# Side-chain swaps in a minibinder against DNA-3-methyladenine glycosylase II

The site on bacterial DNA-3-methyladenine glycosylase II, a DNA repair enzyme, posed a problem of mixed chemistry. Aromatic and aliphatic side chains lay among charged groups and exposed backbone, so a binder had to cover greasy surface without stranding polar atoms.

Target sequence: MSLPISLNEERLAEAVAYLSGRDPHLAILFKKWGAPPMWPREPGFHTLVYLILEQQVSLASAKATYDRLLARVGGPLVPERFLKLHARTLKKIGFSRQKALYCRLLADSVHKGTLNLESIHAMDDEAARATLTSVKGIGPWTADVYLLMVLQRPDVWPVGDLALQKAARHVKQLRKHPSATKLEKIGEAWRPWRAVAARMLWHDYLSRAAEARNTGKRVKPKAARKSSKANRKKK

Starting binder, 85 residues: SDDDDDGDDDDAGDDTEEDRAQFNQATKEFEKIMEKNTEHDDDALGLLLQEGEKLAKKIKSPRLRRKFTNNVQWHLLMRFRGYSN

Predicted starting complex, target first:
Amino acid sequence: MSLPISLNEERLAEAVAYLSGRDPHLAILFKKWGAPPMWPREPGFHTLVYLILEQQVSLASAKATYDRLLARVGGPLVPERFLKLHARTLKKIGFSRQKALYCRLLADSVHKGTLNLESIHAMDDEAARATLTSVKGIGPWTADVYLLMVLQRPDVWPVGDLALQKAARHVKQLRKHPSATKLEKIGEAWRPWRAVAARMLWHDYLSRAAEARNTGKRVKPKAARKSSKANRKKK
Amino acid sequence: SDDDDDGDDDDAGDDTEEDRAQFNQATKEFEKIMEKNTEHDDDALGLLLQEGEKLAKKIKSPRLRRKFTNNVQWHLLMRFRGYSN
């Protein structure tokens, strides 16, 4: 049984070369910032719990709740240990009632074997996404984040991601942030490496923000310009 | 000076307890900075990236410094993506 492709150092380099050859905007990004980082994360139950906690709250709040959870289980965060926590304990450490339900349903599914997280590694992107989203509390965005960032799938394309939309606007020189539909069309040219294109766009987004602070300039509309009349020629 | 102690003591692995303490301290400090800086504009992103870089320099282990930097970038992407106003 063949395994789906996931990124590694060699495949990332191959994808960057392919994308740069097909899209001059991406070639400019590679020349300016180099290859994008992998941003590795360990796959598994604990990462999915963290992603559920991050839904629609501040990252500081999610991190604080996650740290309190780790302290309460007193060891690796695995389904069996999560399931021993009472609902009132989860509430005290910062779980909303709904997130506590979602994480318990996830833990129960993994513990019983009705969700096999290991088997997801062998599924193609569509089957893996369907499997993840069958869990109440994991929507399409959370599933795509897991596939792209954690399982390092090469062709996941998360069109609803705001940072991706902002970066694509800048890189493709669009008048406004692209809709999900428009971003879907932009991404077609980047198959089968759309997740690498997303990483290149996110890398540009982060790098430009850092560069602006290092040069003492405030980041404004992407047209920020430097030299005499924005000589940074825009071709 | 050479036998069981040649001074580059990382003989069992990559990280010492001191290395892990540096990583944990930088992580805690970055969390405090994120809590105090809740704006979602590009200037806020640049500020947080800059503060993360300063904290990363306090971590001697190259492996843990890279891990810290990746964590910072991950969290900022998560904060600045998909966030519905």

All structures and binding changes described here were predicted by computation, and none was observed in an experiment. Each variant carried one or two swaps in the binder and was compared with the baseline, the best design up to that point.

## Helix 2 and its neighbouring helices

The first variant combined G46P and L49R in helix 2 and was expected to hurt binding badly. Binder Gly46 had only grazed target Ala209, Ala210 and Arg213, whereas proline pressed against Ala209 and Arg213. Binder Arg49 kept the leucine's contacts with target Leu206 and Ala210 and added a hydrogen bond to the Leu206 backbone. Proline lacks the amide hydrogen that a helix uses and may have strained this one, but the two swaps could not be separated here.

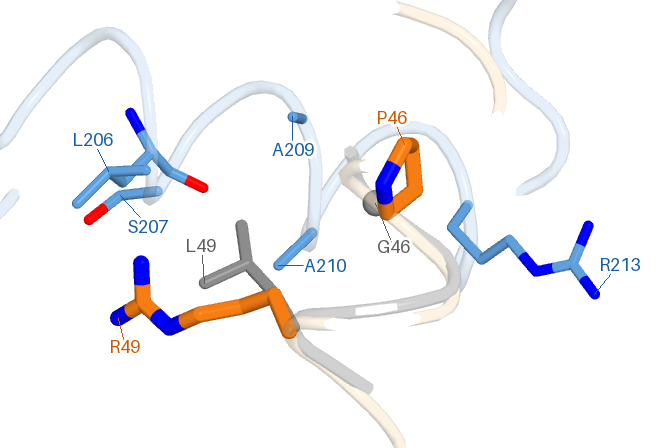
G46P and L49R near target Leu206, Ala209, Ala210 and Arg213, with old side chains gray, new ones orange and target residues blue. Only one of the repeated predictions is pictured each time, with dashes for its possible hydrogen bonds; only those that persist from model to model count as bonds in the text.

On its own, L49R was also expected to hurt, though less. The arginine again bonded to the backbone of target Leu206 and touched Ala210, but it lost the leucine's packing against Leu206. A charged group was probably a poor trade on this nonpolar patch. The milder loss suggested that proline had added a cost of its own.

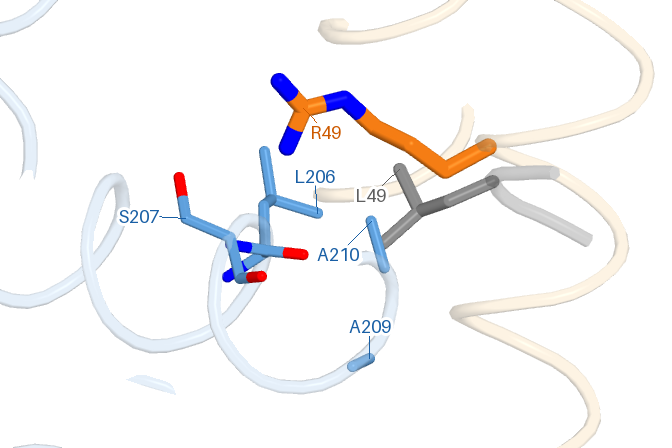
L49R beside target Leu206, Ser207, Ala209 and Ala210.

Two tyrosines, M34Y in helix 1 and L45Y in helix 2, were expected to hurt a great deal. Binder Tyr34 lay against target Leu59, as methionine had. Binder Leu45 had nestled among target Tyr205, Leu206 and Ala209, but its replacement reached only Tyr205. The binder shifted and, despite new contacts elsewhere, its Asp42 lost a salt bridge to target Lys166. The ring may have been too bulky for the leucine's niche.

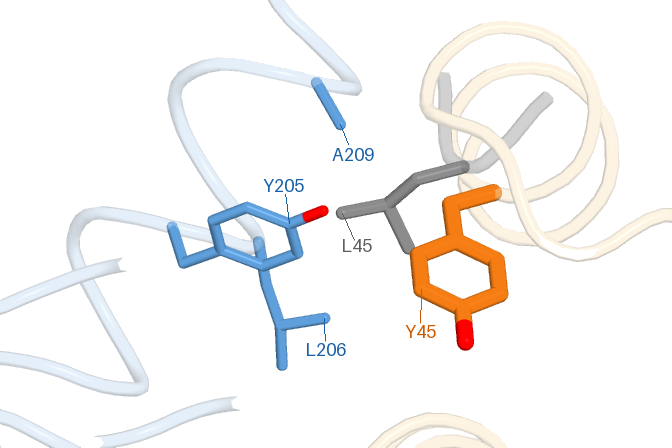
L45Y with target Tyr205, Leu206 and Ala209.

Pairing M34V with M78Y in helix 3 was expected to hurt. The shorter binder Val34 no longer reached target Leu59. Binder Met78 had rested on target Leu51, Glu54 and Val145, while tyrosine kept only the Glu54 packing and hydrogen-bonded to the Leu51 backbone. The binder also moved. Lost nonpolar contact at either position could have been responsible.

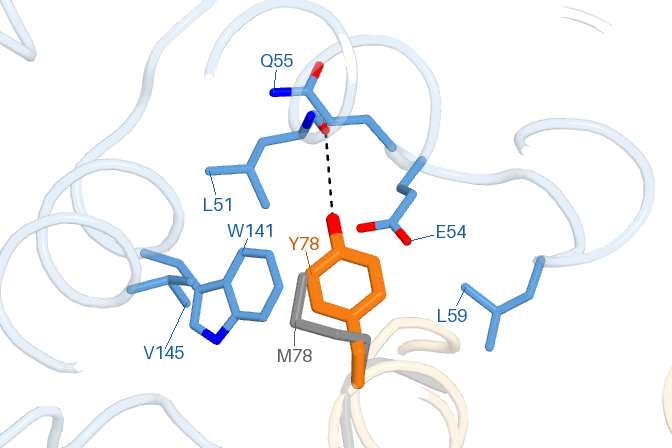
M78Y among target Leu51, Glu54, Trp141 and Val145.

The single helix 2 swap Q50V was expected to help. Binder Gln50 had only brushed target Arg213 and Asn214, whereas valine settled against Ala210 and Arg213. A compact hydrophobic group plausibly suited the alanine methyl and the arginine's aliphatic stem. This variant became the baseline.

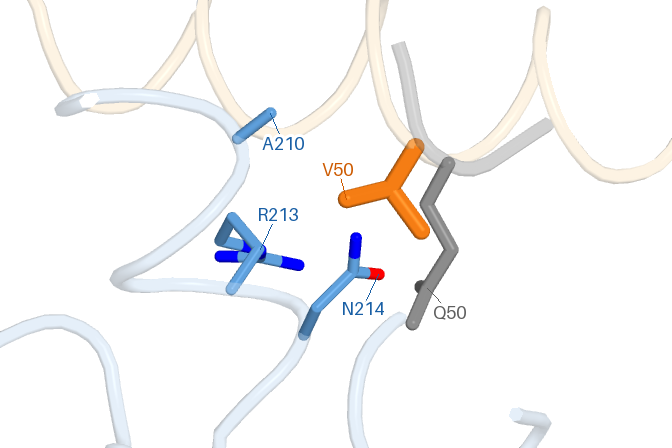
Q50V facing target Ala210, Arg213 and Asn214.

## The body of helix 3

L77Y in helix 3, made with Y83N in the C-terminal loop, was expected to hurt. Binder Leu77 had sat against target Trp39, Trp202 and Leu206. Tyrosine kept both tryptophans, reached Met149 and hydrogen-bonded to Asp161, but it lost target Leu206, as did binder Gln73. Position 83 stayed in faint contact with target Gly160. The new polar bond apparently did not repay the disturbed packing, although Y83N could have contributed.

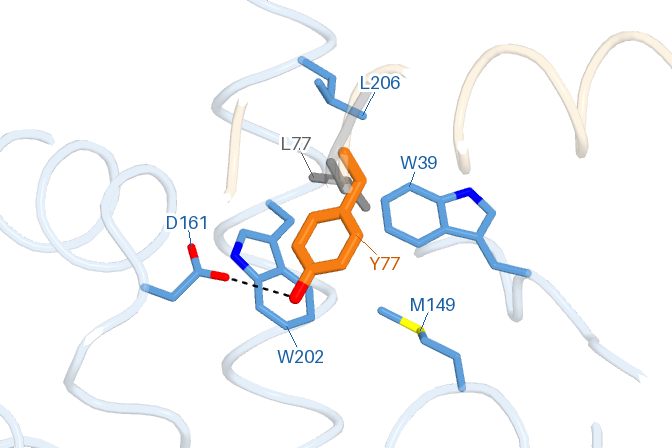
L77Y surrounded by target Trp39, Met149, Asp161, Trp202 and Leu206.

The next variant carried Q73V and N85Q, and the pair was expected to hurt. Binder Gln73 had hydrogen-bonded to target Trp39 while touching both it and Leu206. Valine, with no polar side-chain atoms, retained only the Trp39 packing. Neither residue at the binder's C-terminus held a lasting contact. Elsewhere, binder Asp42 and His75 lost their polar links to target Lys166 and Tyr50, respectively. The contacts pointed to Q73V as the likelier cause.

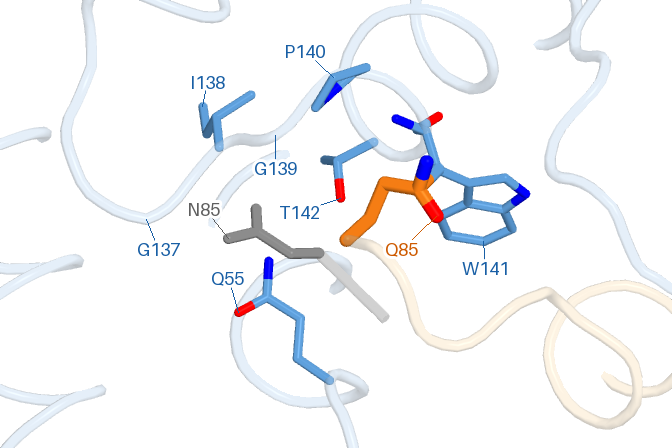
N85Q near target Gln55, Gly139, Pro140 and Trp141.

L76R alone was expected to hurt severely. Binder Leu76 had skimmed target Leu59, and arginine made only glancing contact with Leu59 and Leu206. The contacts did not explain so large a loss. A charge in nonpolar surroundings, or damage to the binder's own packing, were both possible.

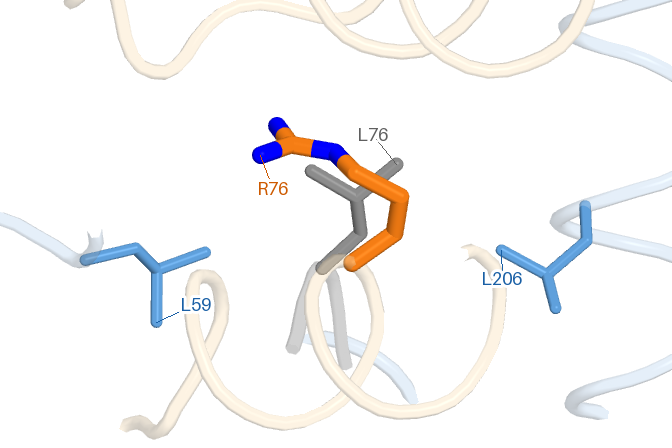
L76R with target Leu59 and Leu206.

## The start of helix 2

Combining L45Y with D41E, in the loop before helix 2, was expected to hurt greatly. Binder Glu41 came just within reach of target Lys220 and Ser228, where aspartate had made no stable contact. Binder Tyr45 gave up the leucine's whole seat on target Tyr205, Leu206 and Ala209, and the salt bridge from binder Asp42 to target Lys166 disappeared. A second large loss with a different companion swap strengthened the case against tyrosine here.

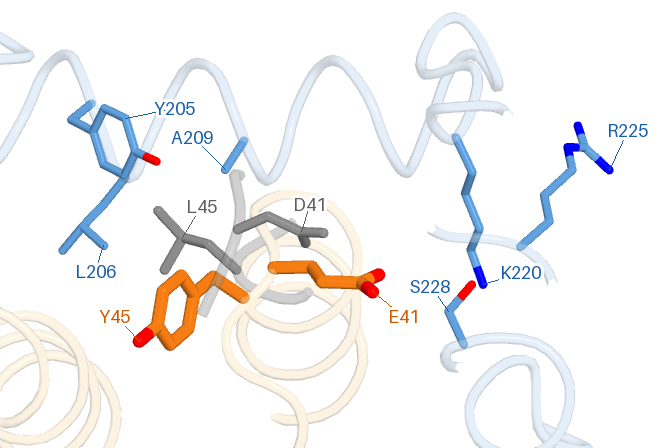
L45Y and D41E with target Tyr205, Leu206, Ala209, Lys220 and Ser228.

For G46K, too, the expectation was that it would hurt badly. Glycine had lain lightly along target Ala209, Ala210 and Arg213, while lysine leaned on Ala209 and Ala212. Meanwhile binder Leu45 lost target Leu206, and binder Leu47 lost target Arg213. Taken with the proline variant, this suggested that the helices approached too closely to accept a sizeable side chain.

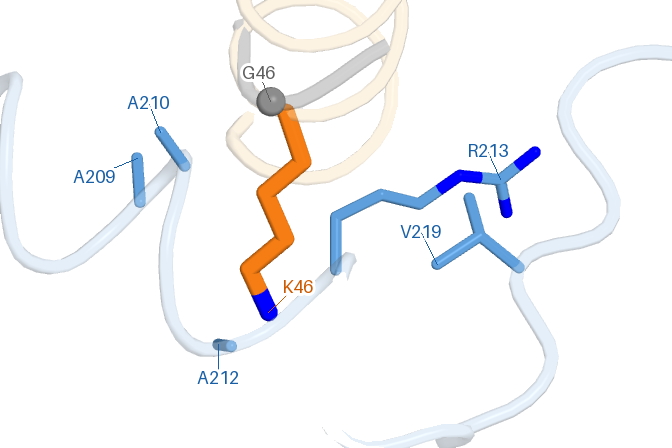
G46K against target Ala209, Ala210, Ala212 and Arg213.

## The end of helix 3 and the terminal loops

D3L in the N-terminal loop and F80Y in helix 3 were together expected to make little difference. Binder Leu3 found target Lys63, where aspartate had had no regular partner. Binder Phe80 had grazed target Ala163 and Tyr205, and tyrosine formed a hydrogen bond to Tyr205. Binder Arg79, however, came off target Leu59. Gains and losses may have cancelled, and neither swap was kept.

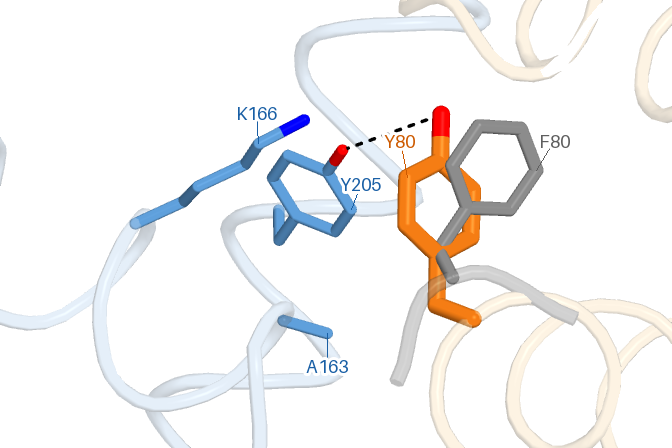
F80Y near target Ala163, Lys166 and Tyr205.

In the C-terminal loop, R81L with S84D was expected to hurt. Binder Leu81 kept the arginine's contact with target Trp141 and added Trp202. Binder Asp84 met target Leu59, an unpromising partner for a carboxylate, whereas serine had been unengaged. The binder shifted, separating its Met34, Asp42 and Leu45 from target Leu59, Lys166 and Tyr205, respectively. That rearrangement probably outweighed the added packing.

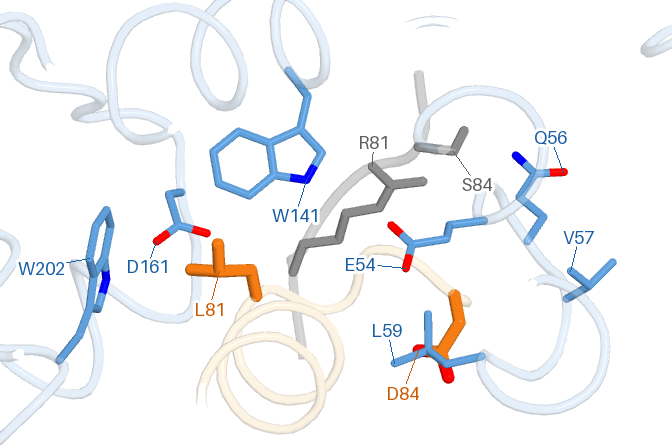
R81L and S84D with target Leu59, Trp141, Asp161 and Trp202.

A variant with M78I and Y83S was expected to help. In the baseline, binder Met78 touched target Glu54 and Val145, while isoleucine touched Glu54 and Trp141. Binder Ser83 dropped the tyrosine's slight contact with target Gly160, and neighbouring Ser84 gained a hydrogen bond to that glycine's backbone. The branched aliphatic side chain may have fitted better, or the smaller serine may have let the loop settle. Both swaps entered the baseline.

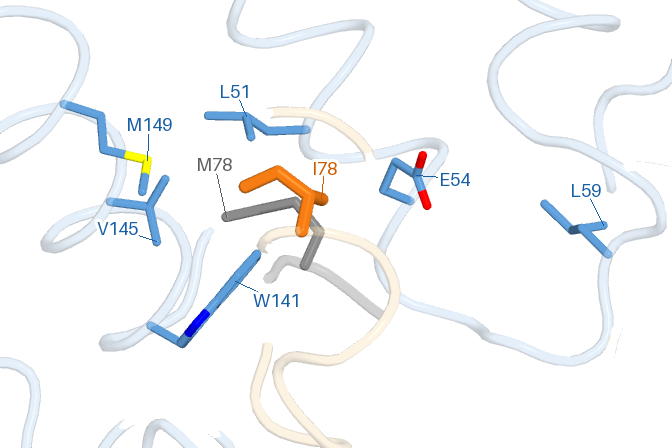
M78I among target Leu51, Glu54, Trp141 and Val145.

L45Q together with R81Y was expected to hurt heavily. Binder Gln45 scarcely reached target Tyr205 and left Leu206 and Ala209 altogether. In this baseline, binder Arg81 hydrogen-bonded to the backbones of target Gln55 and Leu162 while lying on Trp141, and tyrosine preserved only the Trp141 contact. Binder Ser84 and Asn85 also lost their bonds to target Gly160 and Gly139. Both regions seemed to have loosened, so neither swap could take sole blame.

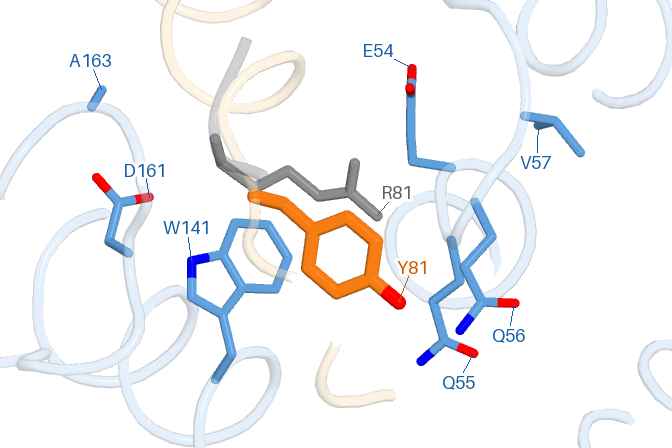
R81Y beside target Glu54, Gln55, Trp141 and Asp161.

## Around target Lys63 and Trp141

E31M in helix 1 and L47A in helix 2 were jointly expected to help. Binder Glu31 had touched target Lys63 but sat near the like charge of Asp67. Methionine kept the contact without that repulsion. Binder Ala47 still reached target Arg213, as leucine had, though binder Val50 slipped off target Ala210. Binder Asp4 gained a salt bridge to target Lys63, and binder Glu35 and Asp42 gained packing on target Ser61 and Tyr205. Charge relief was a plausible cause, but it was not isolated. Both swaps were carried forward.

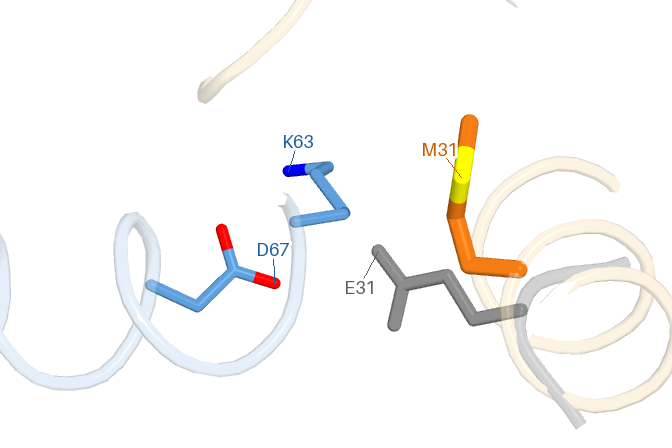
E31M next to target Lys63 and Asp67.

The loop swaps D4E and R81N were expected to hurt. Binder Asp4 had formed a salt bridge with target Lys63 and a backbone hydrogen bond to Arg41. Glutamate, despite its identical charge, merely brushed Lys63. Binder Asn81 stayed on target Trp141 and bonded to Asp161, but forfeited the arginine's bonds to the Glu54 and Leu162 backbones. Side-chain length may have mattered at either position.

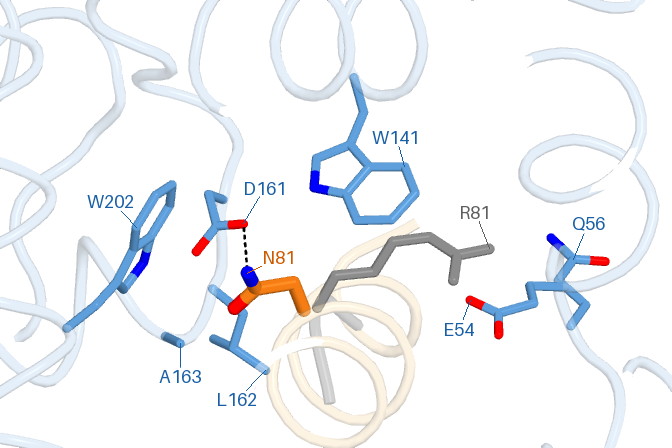
R81N with target Glu54, Trp141, Asp161 and Leu162.

## The whole interface

The best design carried E31M, L47A, Q50V, M78I and Y83S, which together were expected to help binding greatly relative to the start. Its interface was modelled with confidence.

Final sequence: SDDDDDGDDDDAGDDTEEDRAQFNQATKEFMKIMEKNTEHDDDALGALLVEGEKLAKKIKSPRLRRKFTNNVQWHLLIRFRGSSN

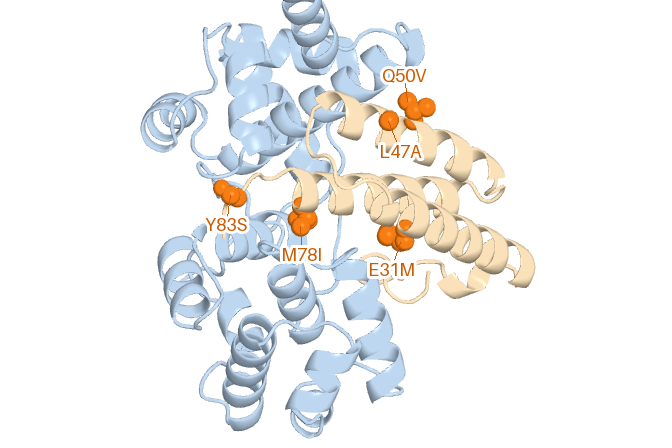
The final complex, with the target pale blue, the binder pale orange and side chains that differ from the start as orange spheres.

Along the target helix from Tyr205 to Arg213, the predictions favored a close aliphatic fit from binder Leu45, Leu49 and Val50, with Gly46 leaving room. Binder Asp42 and Asp43 flanked this patch with salt bridges to target Lys166 and Arg213.

On helix 3, the favored design placed hydrophobic Trp74, Leu77 and Ile78 across target Trp39, Leu51, Trp141, Met149 and Trp202, while binder Gln73 supplied a hydrogen bond to Trp39. Binder Arg81, Ser84 and Asn85 bonded to exposed target backbone. Every variant replacing Arg81 was expected to hurt, although each carried a second swap. Near target Lys63 and Asp67, the predictions leaned toward a neutral binder residue at 31, with Asp4 providing the counter-charge.

The predictions argued against lysine or proline at binder position 46 and arginine at 49 or 76. From paired swaps only, they also disfavored tyrosine or glutamine at 45, valine at 73, and tyrosine at 77 or 78. They repeatedly preferred intact nonpolar packing to a new hydrogen bond gained at its expense.